# Interface mutations in a minibinder against an ArsR family regulator

The target is a transcriptional regulator of the ArsR family. Its binding site is a mostly helical surface with a hydrophobic patch bordered by polar and charged side chains, many of them basic.

Target sequence: MGEYQLDSVLSAVADPTRRAILDRLRVSDARVTELAREFPISLNSTSKHIKVLERAQLVHRHVRGRDHVLSLRAEALGDAVAWMTQYREFWEQRLAALEAFVLAGDPEAGDPEAGDGRADDAAPPSSPDDAPKGAAR

Starting 71-residue minibinder: GPNIPFVPYEDLSEETKENTEDIPEYFNLDEAREFLRELEAQPHPDPDMYNTLRHAIERLEAEEAAEAAAQ

All structures and outcomes here come from computational assessment of the interface, and none from experiment. Each step mutates the template, the best design up to that point.

## 1. Asp22→Thr and Phe27→Asp

This pair ranks far worse than the starting template and yields no reliable complex. In the template, binder Asp22 forms a salt bridge with target Lys51, while the loop residue Phe27 rests on target Val32, Thr33, Ala36 and Leu43. Removing the first charge and placing another on the hydrophobic patch could both contribute.

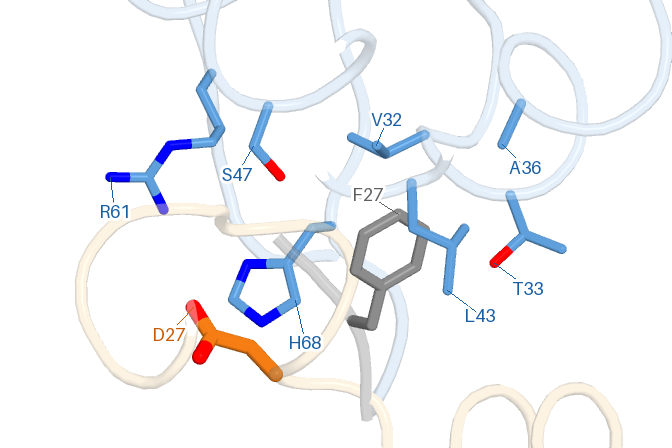
Phe27→Asp overlaid on the template's pose, with the old side chain gray, the new one orange, and target residues including Val32, Ala36 and Leu43 blue. Here and below, any dashes link polar atoms that lie close in one sampled model; the discussion ignores those that don't recur across predictions.

## 2. Tyr26→Leu, Phe27→Tyr and Asn28→Glu

Computed binding goes down sharply, and the binder's placement becomes uncertain. Template Tyr26 lies against target Val32, Ser47, Ile50 and Arg61 and hydrogen-bonds to target Glu54, which a leucine side chain cannot do. Binder Asn28 hydrogen-bonds to the target's Arg66 backbone and Asp67. Glutamate may repel that aspartate, and a hydroxyl at binder position 27 may be costly to bury.

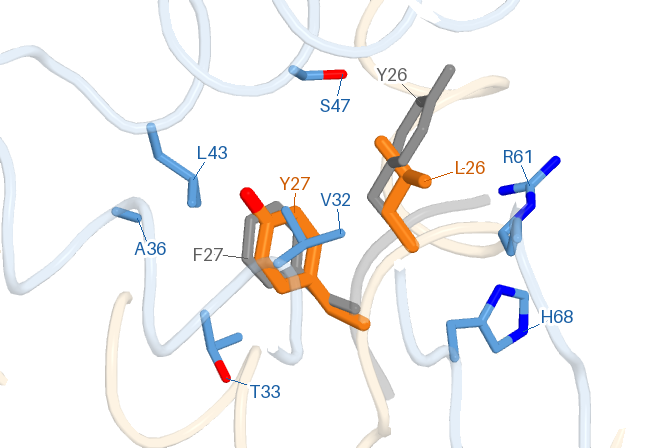
Tyr26→Leu and Phe27→Tyr beside target Val32, Leu43, Ser47 and Arg61.

## 3. Phe27→Leu, Asn28→Asp and Glu31→Asp

These mutations are predicted to weaken binding. Binder Leu27 keeps most of the ring's partners but misses target Ala36, and binder Asp28 loses the amide's hydrogen bonds, only grazing target Arg66. In binder helix 2, Asp31 retains the salt bridge to target Arg31 but touches target Thr33 without the earlier hydrogen bond. The diminished loop contacts plausibly outweigh gains elsewhere, such as a hydrogen bond from binder Thr52 to target Asn44.

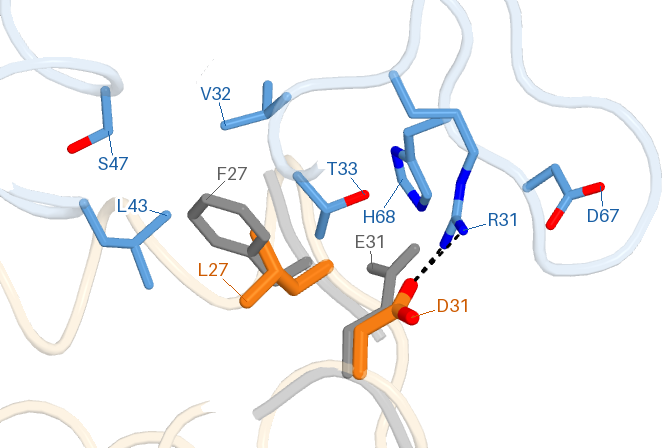
Phe27→Leu and Glu31→Asp near target Arg31, Val32, Thr33 and Leu43.

## 4. Asn19→Lys and Asp22→Glu

The result is a large predicted loss, with no dependable binding geometry. In the template's first helix, Asn19 touches target Asn44 and hydrogen-bonds to target Lys48, so a lysine here may face repulsion. Binder Glu22 keeps the charge that pairs with target Lys51 but changes its reach.

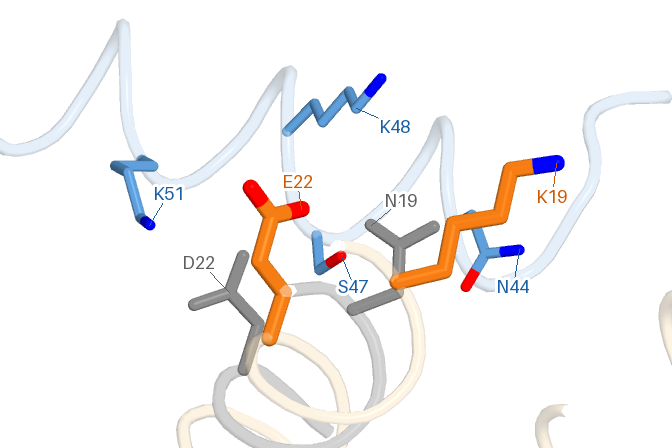
Asn19→Lys and Asp22→Glu facing target Asn44, Lys48 and Lys51.

## 5. Glu25→Asn and Glu31→Asp

This variant ranks better and becomes the template. Binder Asn25 preserves the backbone hydrogen bonds to target Arg61 and His68. Binder Asp31 keeps the hydrogen bond to target Thr33 and now also sits snugly against it, although it loses the salt bridge to target Arg31 and remains near the like charge of target Asp67. The closer fit may help, but neither mutation is tested alone.

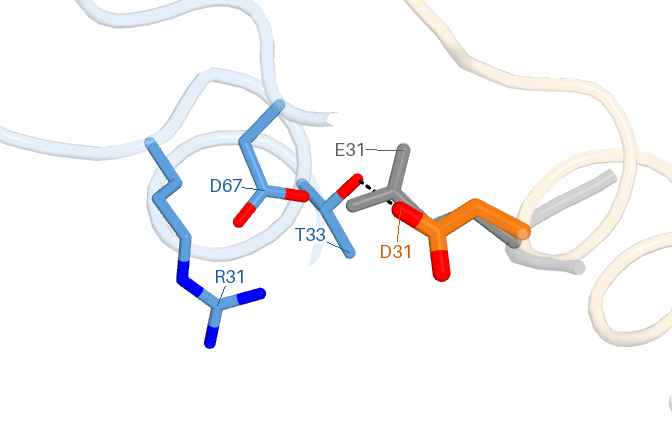
Glu31→Asp among target Arg31, Thr33 and Asp67.

## 6. Glu34→Pro and Glu64→Ser

Against the new template, computed binding falls steeply. Binder Pro34 gives up a salt bridge to target Arg37, and its neighbour Phe35 loses contact with target Thr33. Proline lacks a backbone amide hydrogen and probably distorts helix 2. Binder Ser64 forfeits only a marginal contact with target Arg66.

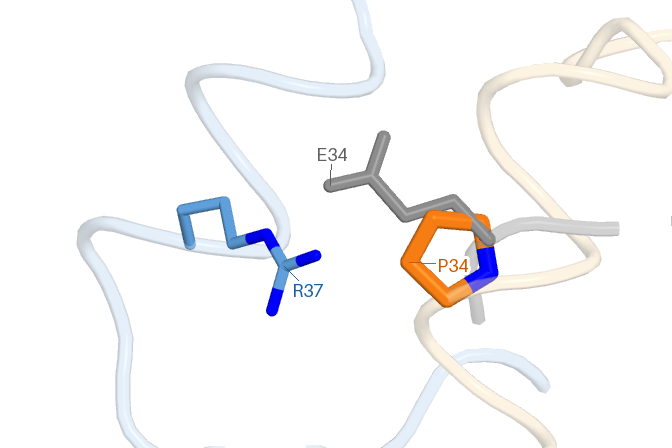
Glu34→Pro opposite target Arg37.

## 7. Met49→Phe and Glu64→Asp

The pair ranks far worse. In binder helix 3, Phe49 meets target Leu43 and Asn44 as methionine does, but binder Leu53 no longer reaches that leucine. The rigid ring may disturb this shared packing. Binder Asp64 makes no lasting target contact, and the contacts only partly explain so large a drop.

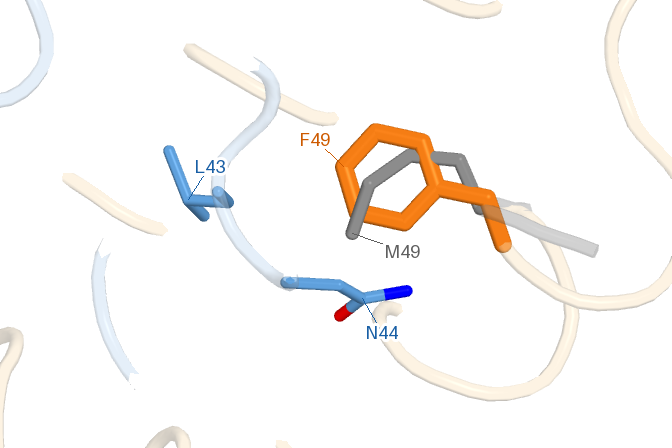
Met49→Phe against target Leu43 and Asn44.

## 8. Asn25→Gln, Asp31→Arg and Glu64→Phe

Together these are predicted to weaken binding greatly, leaving no trustworthy complex. Arginine replaces the binder's short acid beside target Thr33 and may be repelled by target Arg31. The longer amide at binder position 25 and the ring at peripheral position 64 cannot be judged separately.

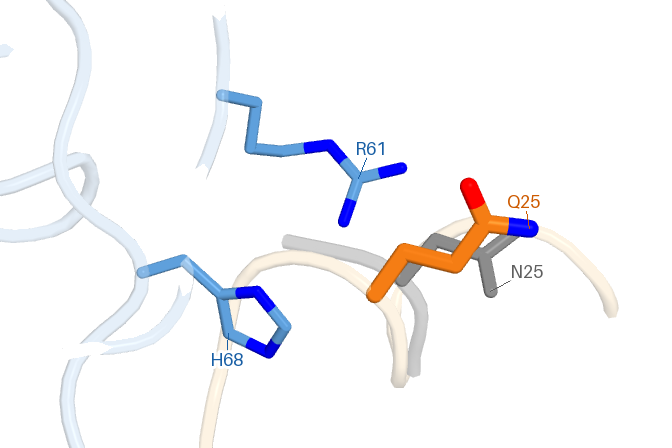
Asn25→Gln overlaid on the template's pose, near target Arg61 and His68.

## 9. Asn25→Glu, Asp31→Glu and Thr52→Ile

Restoring the two starting glutamates alongside Ile52 gives a predicted loss. Binder Glu25 keeps the backbone bonds, and Glu31 regains the salt bridge to target Arg31, which is not enough to compensate. Binder Ile52 loses threonine's faint contact with target Asn44, and binder Leu53 again parts from target Leu43, so helix 3 may share responsibility.

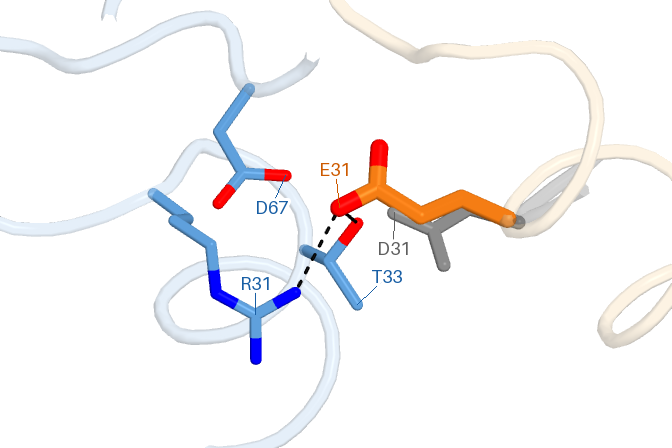
Asp31→Glu with target Arg31, Thr33 and Asp67.

## 10. Glu15→Tyr and Asp31→His

This variant ranks far worse and cannot be placed reliably. Template Glu15 only brushes target Lys48, whereas Asp31 fits closely against target Thr33. Histidine may be too bulky there, and removing two acids may reduce attraction to this basic site.

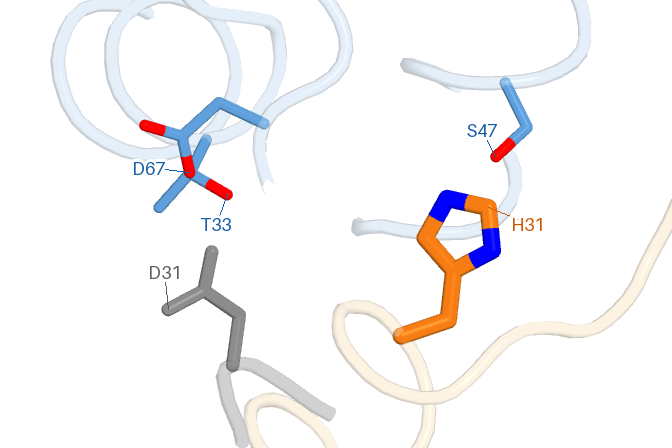
Asp31→His overlaid on the template's pose, with target Thr33, Ser47 and Asp67.

## 11. Asn25→Asp, Asp31→Gln and Glu38→Trp

A large predicted loss follows, again without a credible complex. Tryptophan cannot maintain binder Glu38's salt bridge to target Arg37, and glutamine makes binder position 31 longer and neutral. Helix 2 thus loses acids that face target arginines, a possible cause, though binder Asp25 may also contribute.

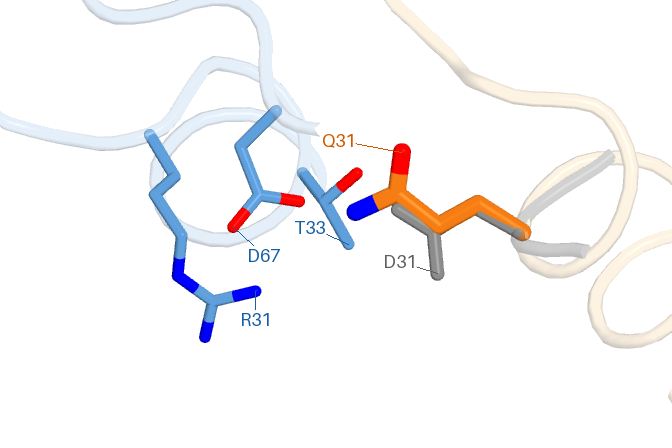
Asp31→Gln overlaid on the template's pose, beside target Arg31, Thr33 and Asp67.

## 12. Asn25→Asp and Met49→Gln

Computed binding goes down. Binder Asp25 retains the backbone bonds, while Gln49 trades methionine's packing against target Leu43 and Asn44 for a hydrogen bond to that leucine's backbone. New contacts elsewhere, including a salt bridge from binder Asp31 to target Arg31, do not make up the difference, suggesting that nonpolar packing matters at binder position 49.

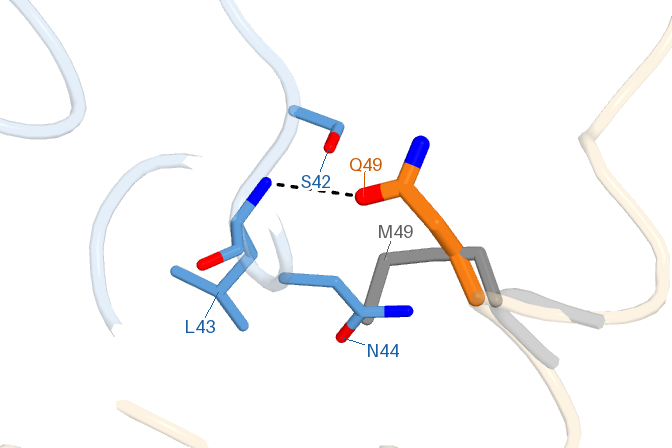
Met49→Gln near target Ser42, Leu43 and Asn44.

## 13. Pro24→Ala, Gln42→Glu and Glu58→Ala

This combination is predicted to strengthen binding and becomes the template. Binder Pro24 only skims target His68, and none of the new residues touches the target consistently. Binder Asp31 gains a salt bridge to target Arg31, while binder Asn25 loses its backbone bond to target His68. The contacts do not clearly explain the gain; alanine's preference for helices may act indirectly.

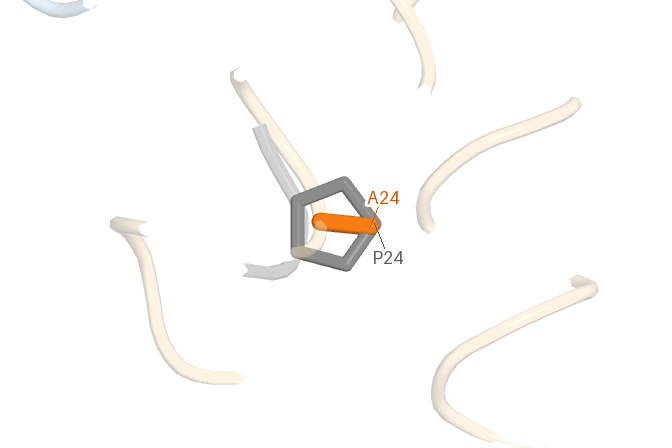
Pro24→Ala, with no target residue close enough to draw.

## 14. Ile23→Leu and Arg59→Ile

The ranking is essentially unchanged, and the template stays. Binder Leu23 covers target Leu43 as isoleucine does, and binder position 59 makes no stable target contact in either form. An added hydrogen bond from binder Asn25 to target Arg61 brings no evident net benefit.

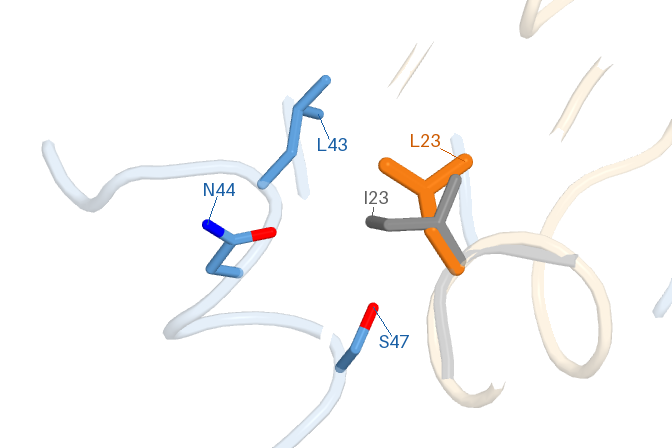
Ile23→Leu beside target Leu43, Asn44 and Ser47.

## 15. Ile23→Leu and Asn25→Glu

Computed binding holds level, so neither mutation is kept. Binder Leu23 again meets target Leu43. Binder Glu25 adds packing and a salt bridge with target Arg61 and restores the backbone bond to target His68, while binder Asp22 loses packing against target Lys51. These changes may offset each other.

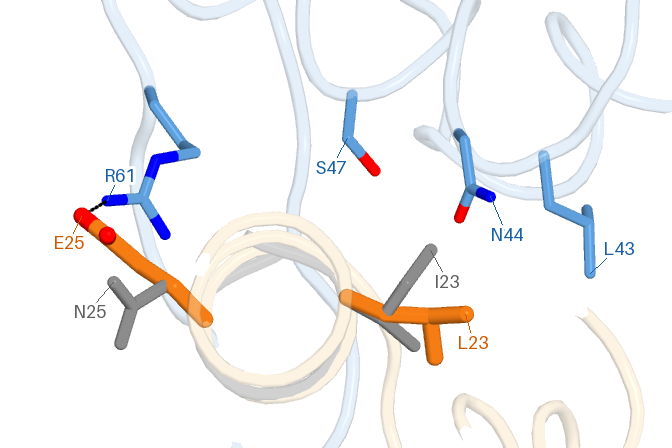
Ile23→Leu and Asn25→Glu with target Leu43, Ser47 and Arg61.

## 16. Ile23→Asp and Phe35→Tyr

The variant ranks far worse, and its position on the target is unresolved. Aspartate puts a charge where binder Ile23 covers target Leu43. Tyrosine adds a hydroxyl to a ring lying against target Thr33, Arg37 and Leu43. Either could carry a cost for burying a polar group.

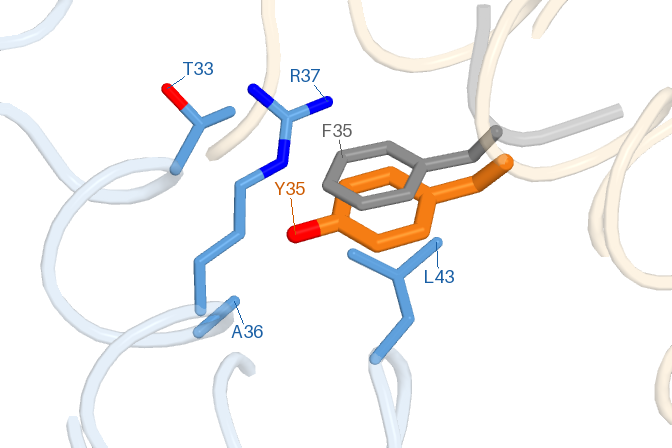
Phe35→Tyr near target Thr33, Ala36, Arg37 and Leu43.

## The final design and what the predictions favor

The best design comes from step 13 and ranks far better than the start, with a confidently predicted interface. It carries Pro24→Ala, Glu25→Asn, Glu31→Asp, Gln42→Glu and Glu58→Ala.

Final sequence: GPNIPFVPYEDLSEETKENTEDIANYFNLDDAREFLRELEAEPHPDPDMYNTLRHAIARLEAEEAAEAAAQ

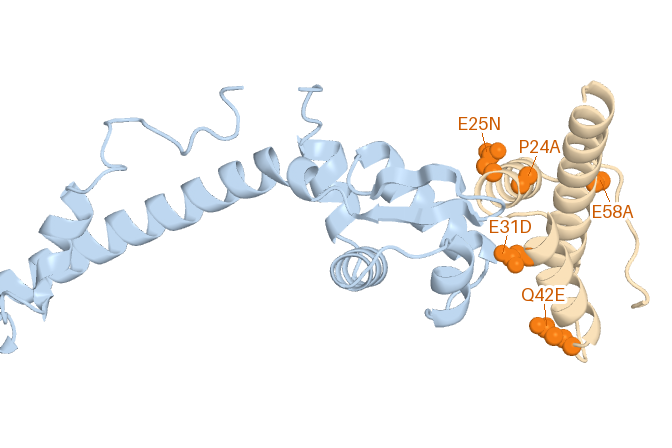
The final complex, with the target pale blue, the binder pale orange and side chains that differ from the start as orange spheres.

Because every step combines mutations, preferences at single positions are inferences. The predictions favor a nonpolar cover over target Leu43 and the adjoining patch: phenylalanines at binder positions 27 and 35, isoleucine or leucine at 23, flexible methionine at 49 and leucine at 53. Beside it, binder Tyr26 supplies a ring against target Ile50 and a hydrogen bond to target Glu54, and binder Asn28 offers a neutral amide to target Arg66 and Asp67.

Around this core, the predictions favor acids facing the basic rim. Binder Glu18 and Asp22 pair with target Lys51, binder Asp30 with target Arg66, and binder Glu38 with target Arg37. A short aspartate at binder position 31 suits target Thr33 and Arg31, and neutral binder Asn19 suits target Lys48. Binder position 25 bonds through its backbone and accepts asparagine or glutamate.

The predictions disfavor charges or hydroxyls on the hydrophobic patch, positive side chains facing the rim, bulky replacements at binder positions 31 and 49, and proline within helix 2.